# Building on an exposed strand: a minibinder for ACR

An exposed β-strand offers backbone hydrogen bonds, but water satisfies those too, so a binder must also fit the side chains around it. On ACR from Rhodobacterales, the site combined such a strand with aromatic and aliphatic patches and charges of both signs.

Target sequence: MLPFANFAQANCPKTDFIISGSWGDAAFKVALARTPEQRNRGLMFVTDLPDQSGMLFIYPNPQSVSFWMKNTPLGLDMLFIDEGGIVQRVKHSATPFSTELIDGGSDIQYVLEVAAGSAAKYGISKGDRSAHPSIGPDADPRCDGF

Starting binder, 74 residues: PSEEEMFEFAQKIVEVALKDEELFEEVAEFIKELAKKYGVDVEISPNGRSISIANRDEFFNKSYDELMKKLKEQ

Here is the predicted structure of the unmutated complex.
Amino acid sequence: MLPFANFAQANCPKTDFIISGSWGDAAFKVALARTPEQRNRGLMFVTDLPDQSGMLFIYPNPQSVSFWMKNTPLGLDMLFIDEGGIVQRVKHSATPFSTELIDGGSDIQYVLEVAAGSAAKYGISKGDRSAHPSIGPDADPRCDGF
Amino acid sequence: PSEEEMFEFAQKIVEVALKDEELFEEVAEFIKELAKKYGVDVEISPNGRSISIANRDEFFNKSYDELMKKLKEQ
Repeated sequence: MLPFANFAQANCPKTDFIISGSWGDAAFKVALARTPEQRNRGLMFVTDLPDQSGMLFIYPNPQSVSFWMKNTPLGLDMLFIDEGGIVQRVKHSATPFSTELIDGGSDIQYVLEVAAGSAAKYGISKGDRSAHPSIGPDADPRCDGF
Repeated sequence: PSEEEMFEFAQKIVEVALKDEELFEEVAEFIKELAKKYGVDVEISPNGRSISIANRDEFFNKSYDELMKKLKEQ
């Protein structure tokens, strides 16, 4: 069983996370972190991530967020995404195991974590658009959690 | 409170958590009490991946002085 299993998202469509910019589109298969417990665990203790895979953190509303790499051996890129699905900040290659906080900013409702180097590979930057059934005002009700 | 002040607050919480787990539990409970008082969601977990504050402006506009006083008492 994958560590990302989530009973609350059993009916949420299993669709790739798509991020789009002037450079084109990129797709990632994502596990969802919707509950506080899932978000707190994240990718801690995960030593390998399949190619083009990640974790999508979903908050119930926009928040100010700070992330760190405590207990996280896998190098990660972090995309901090507002309620409309627009990338607001990108942290490139967060240092494994670091307890230095990473400022995600304010008005963030989604965070995508992918393998370090993924953002640079495509040129993902502020202003790029994300799409997933969990994102935005038209989000699939099956993906709202409770 | 500015976005910079919010981040500095999060860093102070982390410093407490890394130094003194008992003190962190006291501060975290105080923050949760303020969040309940003002109807704001807060996620604080030094053994997890993130610190997040829903309705940030409302929470800090109502609680900043109380929070900073509590932290200075430490």

All structures and outcomes here were computed, and none was tested at the bench.

Initially, binder Ile51 and Ile53 paired with the backbone of target Ser66 and Ser64. The binder's first helix lay against target Trp68 and Leu101, while its loop residue Arg49 reached target Glu113. Every mutation below was made in the binder, on the running best.

## Ala10→Leu, Phe24→Met, Asn47→Asp

After these mutations, predicted affinity was higher, and the mutant became the running best. In the first helix, Leu10 packed against target Leu101, which alanine had only grazed. Met24, in the second helix, found target Trp68, and loop residue Asp47 turned a hydrogen bond with target Lys70 into a salt bridge. Any of these could have helped.

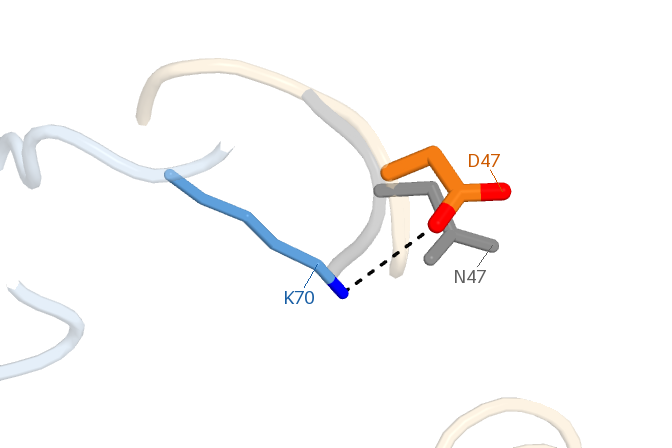
Asn47→Asp beside target Lys70, with the old side chain gray, the new one orange and target residues blue. Only one of the repeated predictions is pictured each time, with dashes for its possible hydrogen bonds; the text counts only contacts that most of the models share.

## Arg49→Tyr, Ser52→Leu, Ile53→Gln

Swapping these in left a far weaker predicted binder, with no reliable placement. Arg49 had hydrogen-bonded to target Trp68 and Thr72 and paired with Glu113, a salt bridge tyrosine cannot make. Leu52 may also have crowded target Tyr59 and Gln63, where serine had fitted.

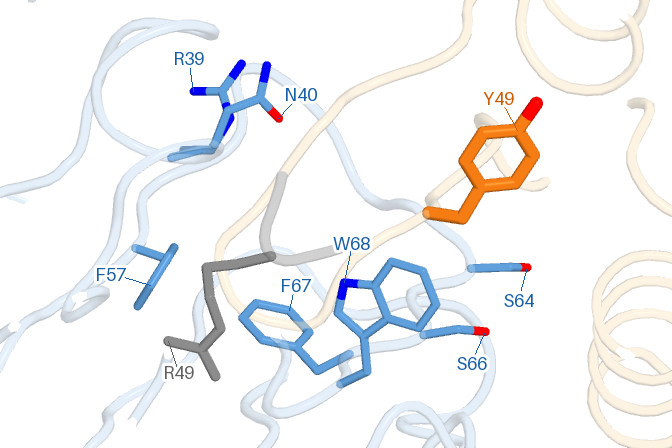
Arg49→Tyr laid onto the earlier pose, near target Asn40, Phe67 and Trp68.

## Glu3→Phe, Ile51→Thr

Carrying this pair, the binder was probably far weaker than the running best, and its position was uncertain. Phenylalanine could not reproduce Glu3's hydrogen bonds to target Ser106. Threonine could in principle still pair with target Ser66, but offered less hydrophobic bulk on the strand.

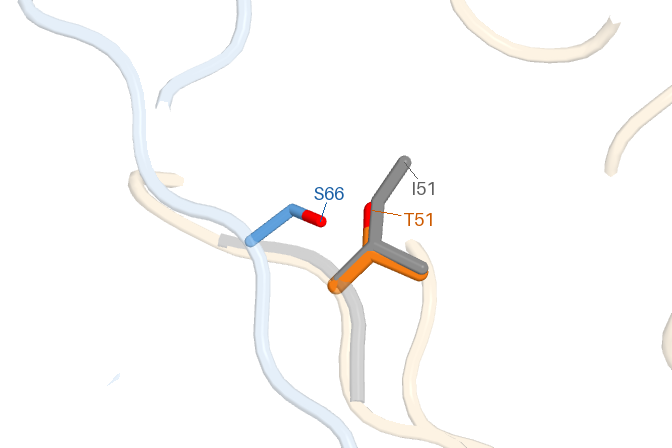
Ile51→Thr beside target Ser66.

## Phe7→Asn, Asp41→Glu, Arg56→His

Against the running best, this mutant was predicted to be a much poorer binder, without a dependable pose. Phe7 had covered target Leu101, Ile102 and Asp103, while Arg56, in the third helix, had formed a salt bridge with that aspartate. Polar asparagine and mostly neutral histidine plausibly served neither role. Asp41 had been peripheral.

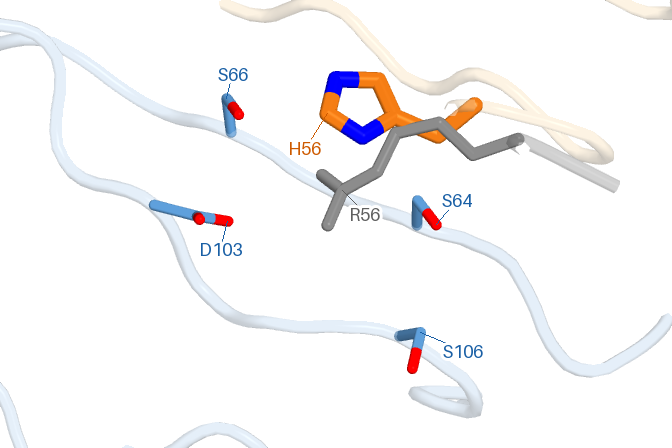
Arg56→His near target Ser64 and Asp103.

## Ser52→Ala, Ala54→Ser

These mutations enhanced modelled affinity and were carried forward. Ala52 packed against target Tyr59 and Gln63 as serine had, and Ser54 kept the backbone hydrogen bond to Gln63. The unchanged contacts did not explain the gain, though alanine may have spared the cost of burying a hydroxyl.

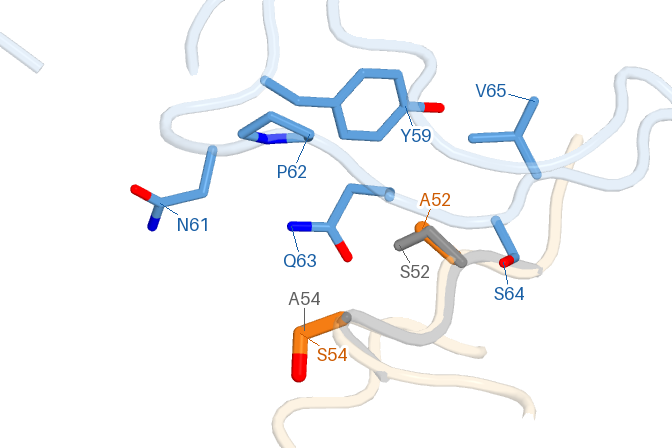
Ser52→Ala and Ala54→Ser near target Tyr59 and Gln63.

## Met24→Gly, Pro46→Ala, Ser50→Thr

Predicted affinity fell after these mutations. Ala46 lost proline's backbone hydrogen bond to target Lys70, and binder Leu10 slipped off target Leu101, while Thr50 stayed against target Phe67. Removing a loop proline and putting glycine in a helix may both have loosened the binder.

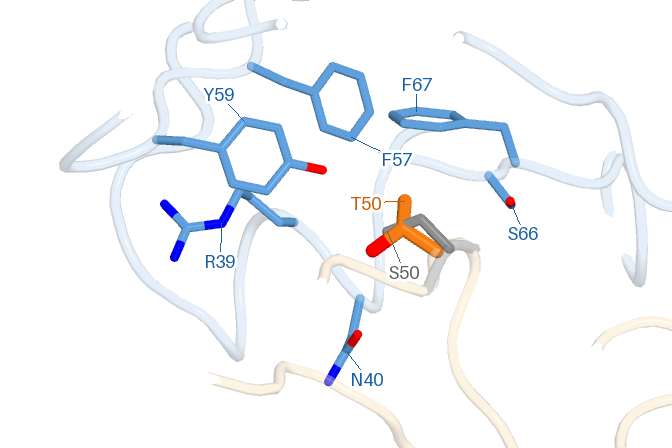
Ser50→Thr near target Asn40 and Phe67.

## Phe7→Met, Ile53→Val, Arg56→Asn

Swapping in this trio gave a much weaker computed binder that could not be placed confidently. Methionine and valine preserved hydrophobic character in the helix and strand. Neutral Asn56 could not keep the salt bridge to target Asp103, making it a likely suspect.

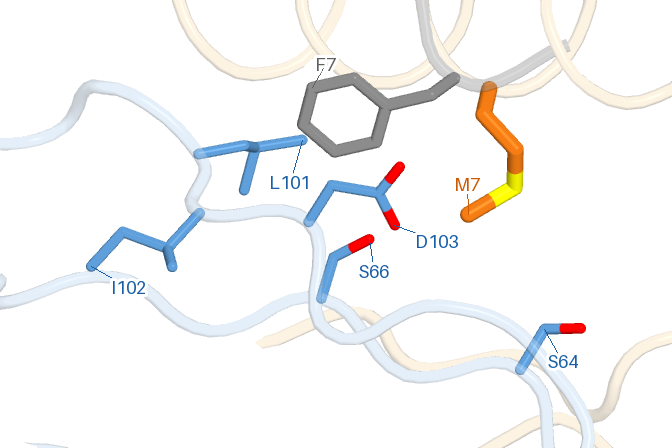
Phe7→Met laid onto the earlier pose, near target Leu101, Ile102 and Asp103.

## Leu10→Ile, Asp47→Arg, Gly48→Asn

With these mutations, binding was expected to be far weaker, and no trustworthy pose emerged. Arg47 brought positive charge near target Lys70. Gly48 had bonded through its backbone to target Trp68, perhaps in a conformation that favored glycine. Branched Ile10 may also have fitted target Leu101 differently.

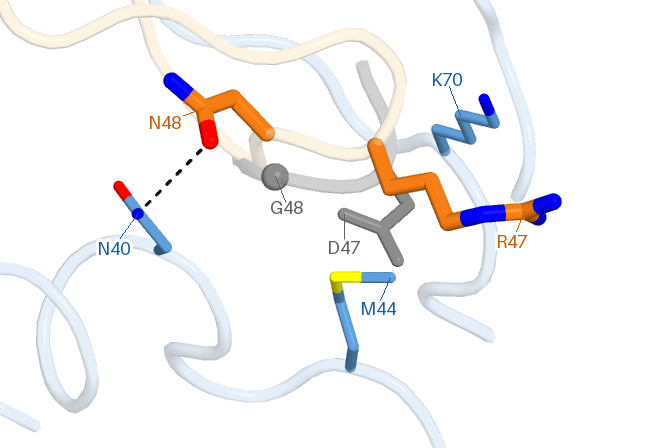
Gly48→Asn and Asp47→Arg near target Asn40, Met44 and Lys70.

## Phe7→Leu, Arg56→Lys, Glu66→Lys

This mutant was predicted to bind far more poorly than the running best, with an unresolved pose. Leu7 offered target Leu101 a smaller hydrophobic partner, and binder Glu66 had made no lasting contact. Lys56 kept its charge but lacked arginine's flat guanidinium group, which may have suited target Asp103.

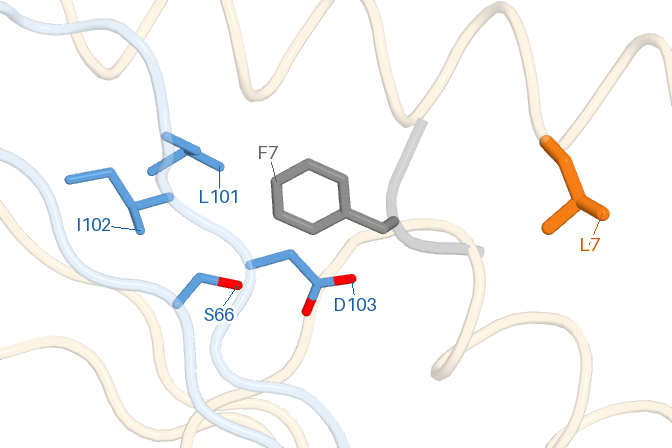
Phe7→Leu laid onto the earlier pose, near target Leu101 and Asp103.

## Phe7→Leu, Glu29→Asp, Ser50→Thr

This combination raised modelled affinity and became the running best. Leu7 held target Leu101 and Asp103, though not Ile102. Thr50 kept target Phe67 and added a hydrogen bond to Asn40, and binder Gln11 now bonded to the backbone of target Thr99. Asp29 stayed off the interface. Leu7 and Thr50 had each appeared in a losing mutant, so their companions probably caused those losses.

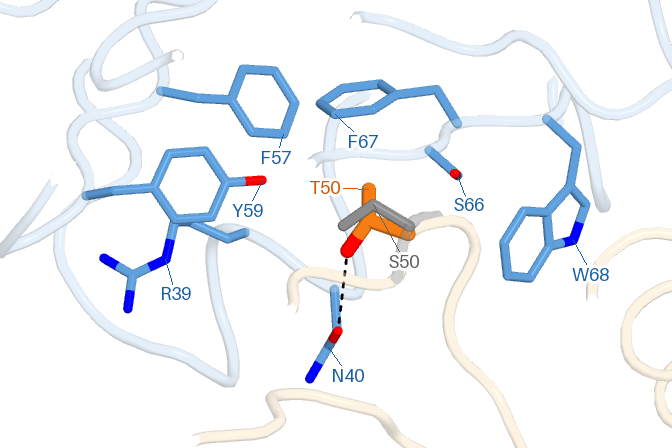
Ser50→Thr near target Asn40, Tyr59 and Phe67.

## Leu7→Gln, Arg49→Lys, Ala52→His

Afterward, predicted affinity was far lower, and the binding mode was uncertain. Lysine could not be expected to match arginine's simultaneous bonds to target Trp68, Thr72 and Glu113. Gln7 also brought polarity to target Leu101, and His52 added bulk beside target Tyr59.

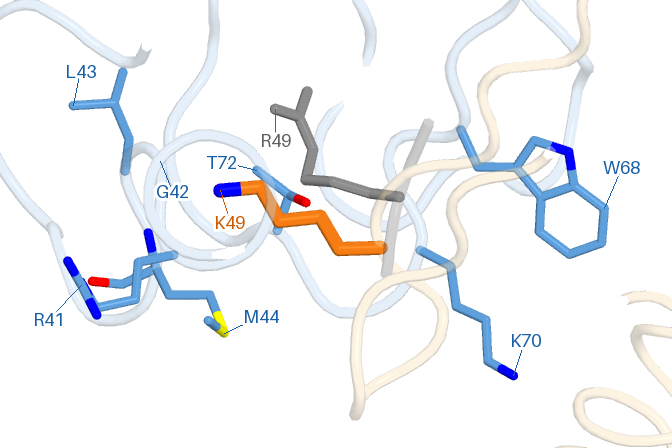
Arg49→Lys near target Met44, Trp68 and Thr72.

## Leu7→Phe, Thr50→Val, Ile51→Gln

These swaps left a far weaker predicted binder with no convincing pose. Phe7 had served earlier, so suspicion fell on the strand. Valine lacked the hydroxyl to bond with target Asn40, and polar glutamine replaced an isoleucine that had packed against target Trp68.

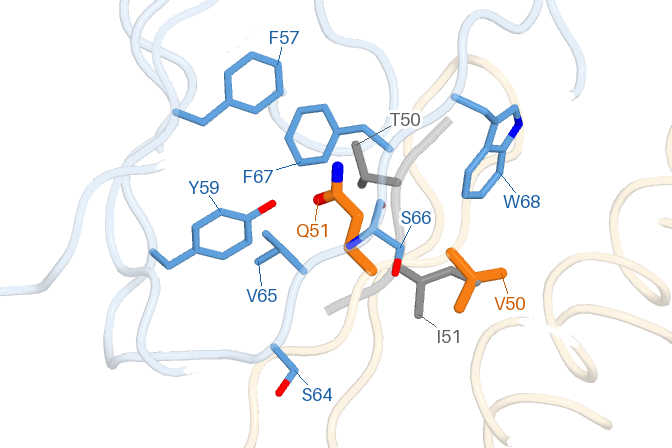
Thr50→Val and Ile51→Gln laid onto the earlier pose, near target Ser66, Phe67 and Trp68.

## Glu43→Tyr, Arg49→Ile, Thr50→Asn

Carrying these mutations, the binder was probably much weaker, and its placement was doubtful. They removed the charges that had paired binder Glu43 with target Arg39 and binder Arg49 with target Glu113. Asn50 may also have suited target Phe67 less well.

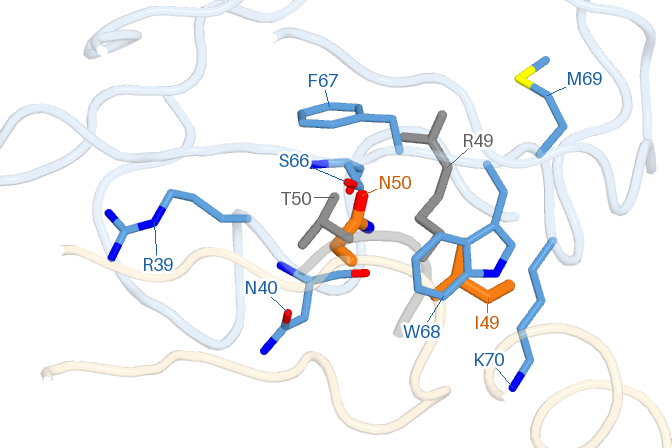
Arg49→Ile and Thr50→Asn laid onto the earlier pose, near target Asn40, Phe67 and Trp68.

## Leu18→Ala, Met24→Gly, Arg56→Leu

Against the running best, this mutant was predicted to be far poorer. Leu56 still touched target Ser64 but lost the salt bridge to Asp103, and binder Leu7 left target Leu101. Ala18 gave up leucine's packing against target Lys70 and Thr99, while Gly24 may have destabilized its helix.

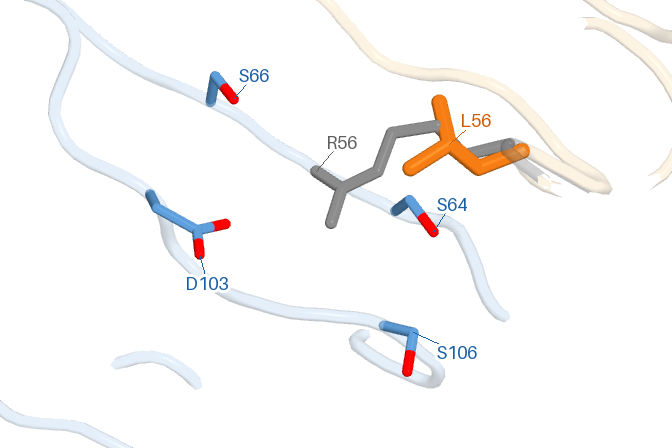
Arg56→Leu near target Ser64 and Asp103.

## Gln11→Glu, Asp47→His, Arg56→Leu

This set sharply reduced modelled affinity. Glu11 lost glutamine's hydrogen bonds to the backbone of target Thr99 and Leu101. It also placed negative charge near target Asp103 just as Leu56 removed that residue's positive partner. Binder Leu7 and Leu10 both left target Leu101, while His47 remained marginal.

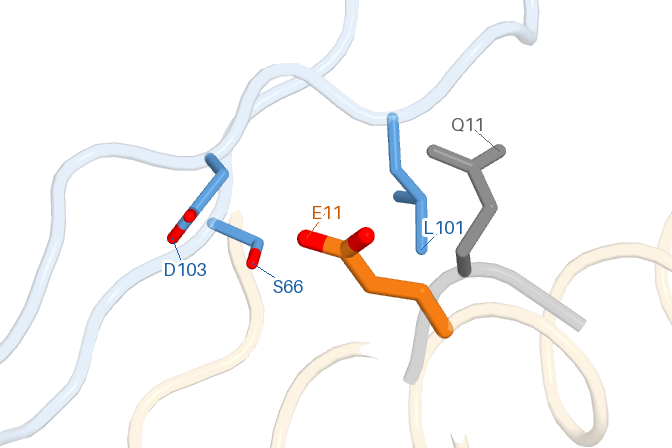
Gln11→Glu near target Leu101 and Asp103, with the old binder laid onto the new pose.

## Leu18→Ala, Val27→Ile, Asp47→Glu

Predicted affinity rose after these mutations, which were kept. Asp47 had by then only brushed target Lys70, whereas Glu47 made a backbone hydrogen bond to it. Ile27 had no persistent target contact. Ala18 again gave up packing, suggesting that leucine there was dispensable.

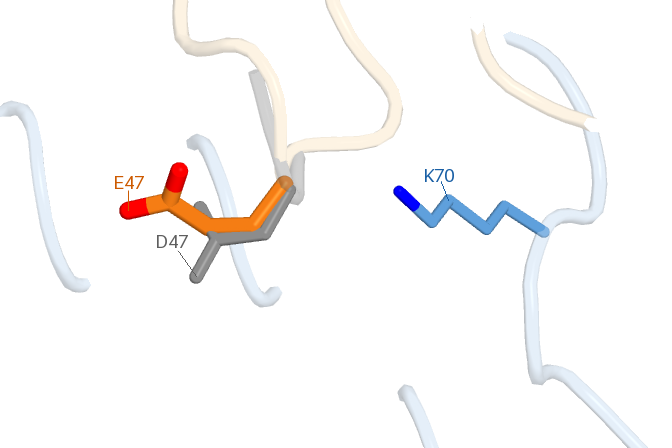
Asp47→Glu beside target Lys70.

## Val14→Ile, Glu47→Asp, Thr50→Asp

Swapping these in gave a much weaker predicted binder, without a credible pose. Asp47 had been tolerated before. More likely, Asp50 pressed a charge against target Phe67, or Ile14 crowded target Trp68 and Thr99, where valine had packed.

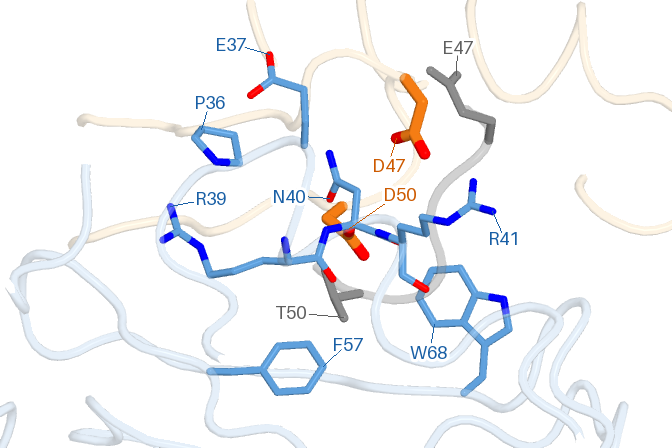
Thr50→Asp and Glu47→Asp laid onto the earlier pose, near target Arg39, Asn40 and Trp68.

## What this target wants

The best design overall was the Leu18→Ala, Val27→Ile, Asp47→Glu mutant. It also carried Leu7, Leu10, Met24, Asp29, Thr50, Ala52 and Ser54, and was predicted to bind far better than the start, with a confidently modelled interface.

Final binder: PSEEEMLEFLQKIVEVAAKDEELMEEIADFIKELAKKYGVDVEISPEGRTIAISNRDEFFNKSYDELMKKLKEQ

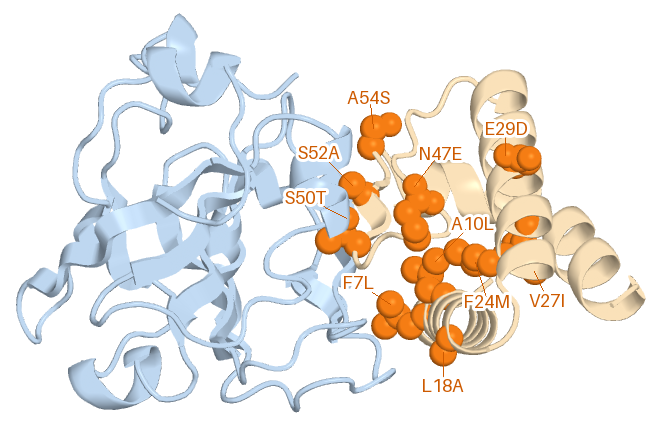
The final complex, with the target pale blue, the binder pale orange and side chains that differ from the start as orange spheres.

Because mutations came in groups, individual preferences remained inferences. The predictions favored a binder strand paired with target Ser64 and Ser66, carrying isoleucines at 51 and 53, a small residue at 52 against target Tyr59, and a small hydroxyl-bearing residue at 50 between target Asn40 and Phe67.

They also favored keeping both interface arginines: binder Arg49 for target Glu113 and its neighboring hydrogen bonds, and binder Arg56 for target Asp103. Every mutant replacing either, even with lysine, had far lower predicted affinity. In the loop, the better designs retained Glu43 for target Arg39, along with Pro46 and Gly48, and had an acidic residue at 47 near target Lys70.

On the first helix, the predictions favored hydrophobic residues at 7 and 10 over target Leu101, Val14 against target Trp68, and Gln11 bonded to the target's backbone. They argued against polar residues at 7 or 51, bulk at 52, charge at 50, glycine in the second helix, and further negative charge near target Asp103.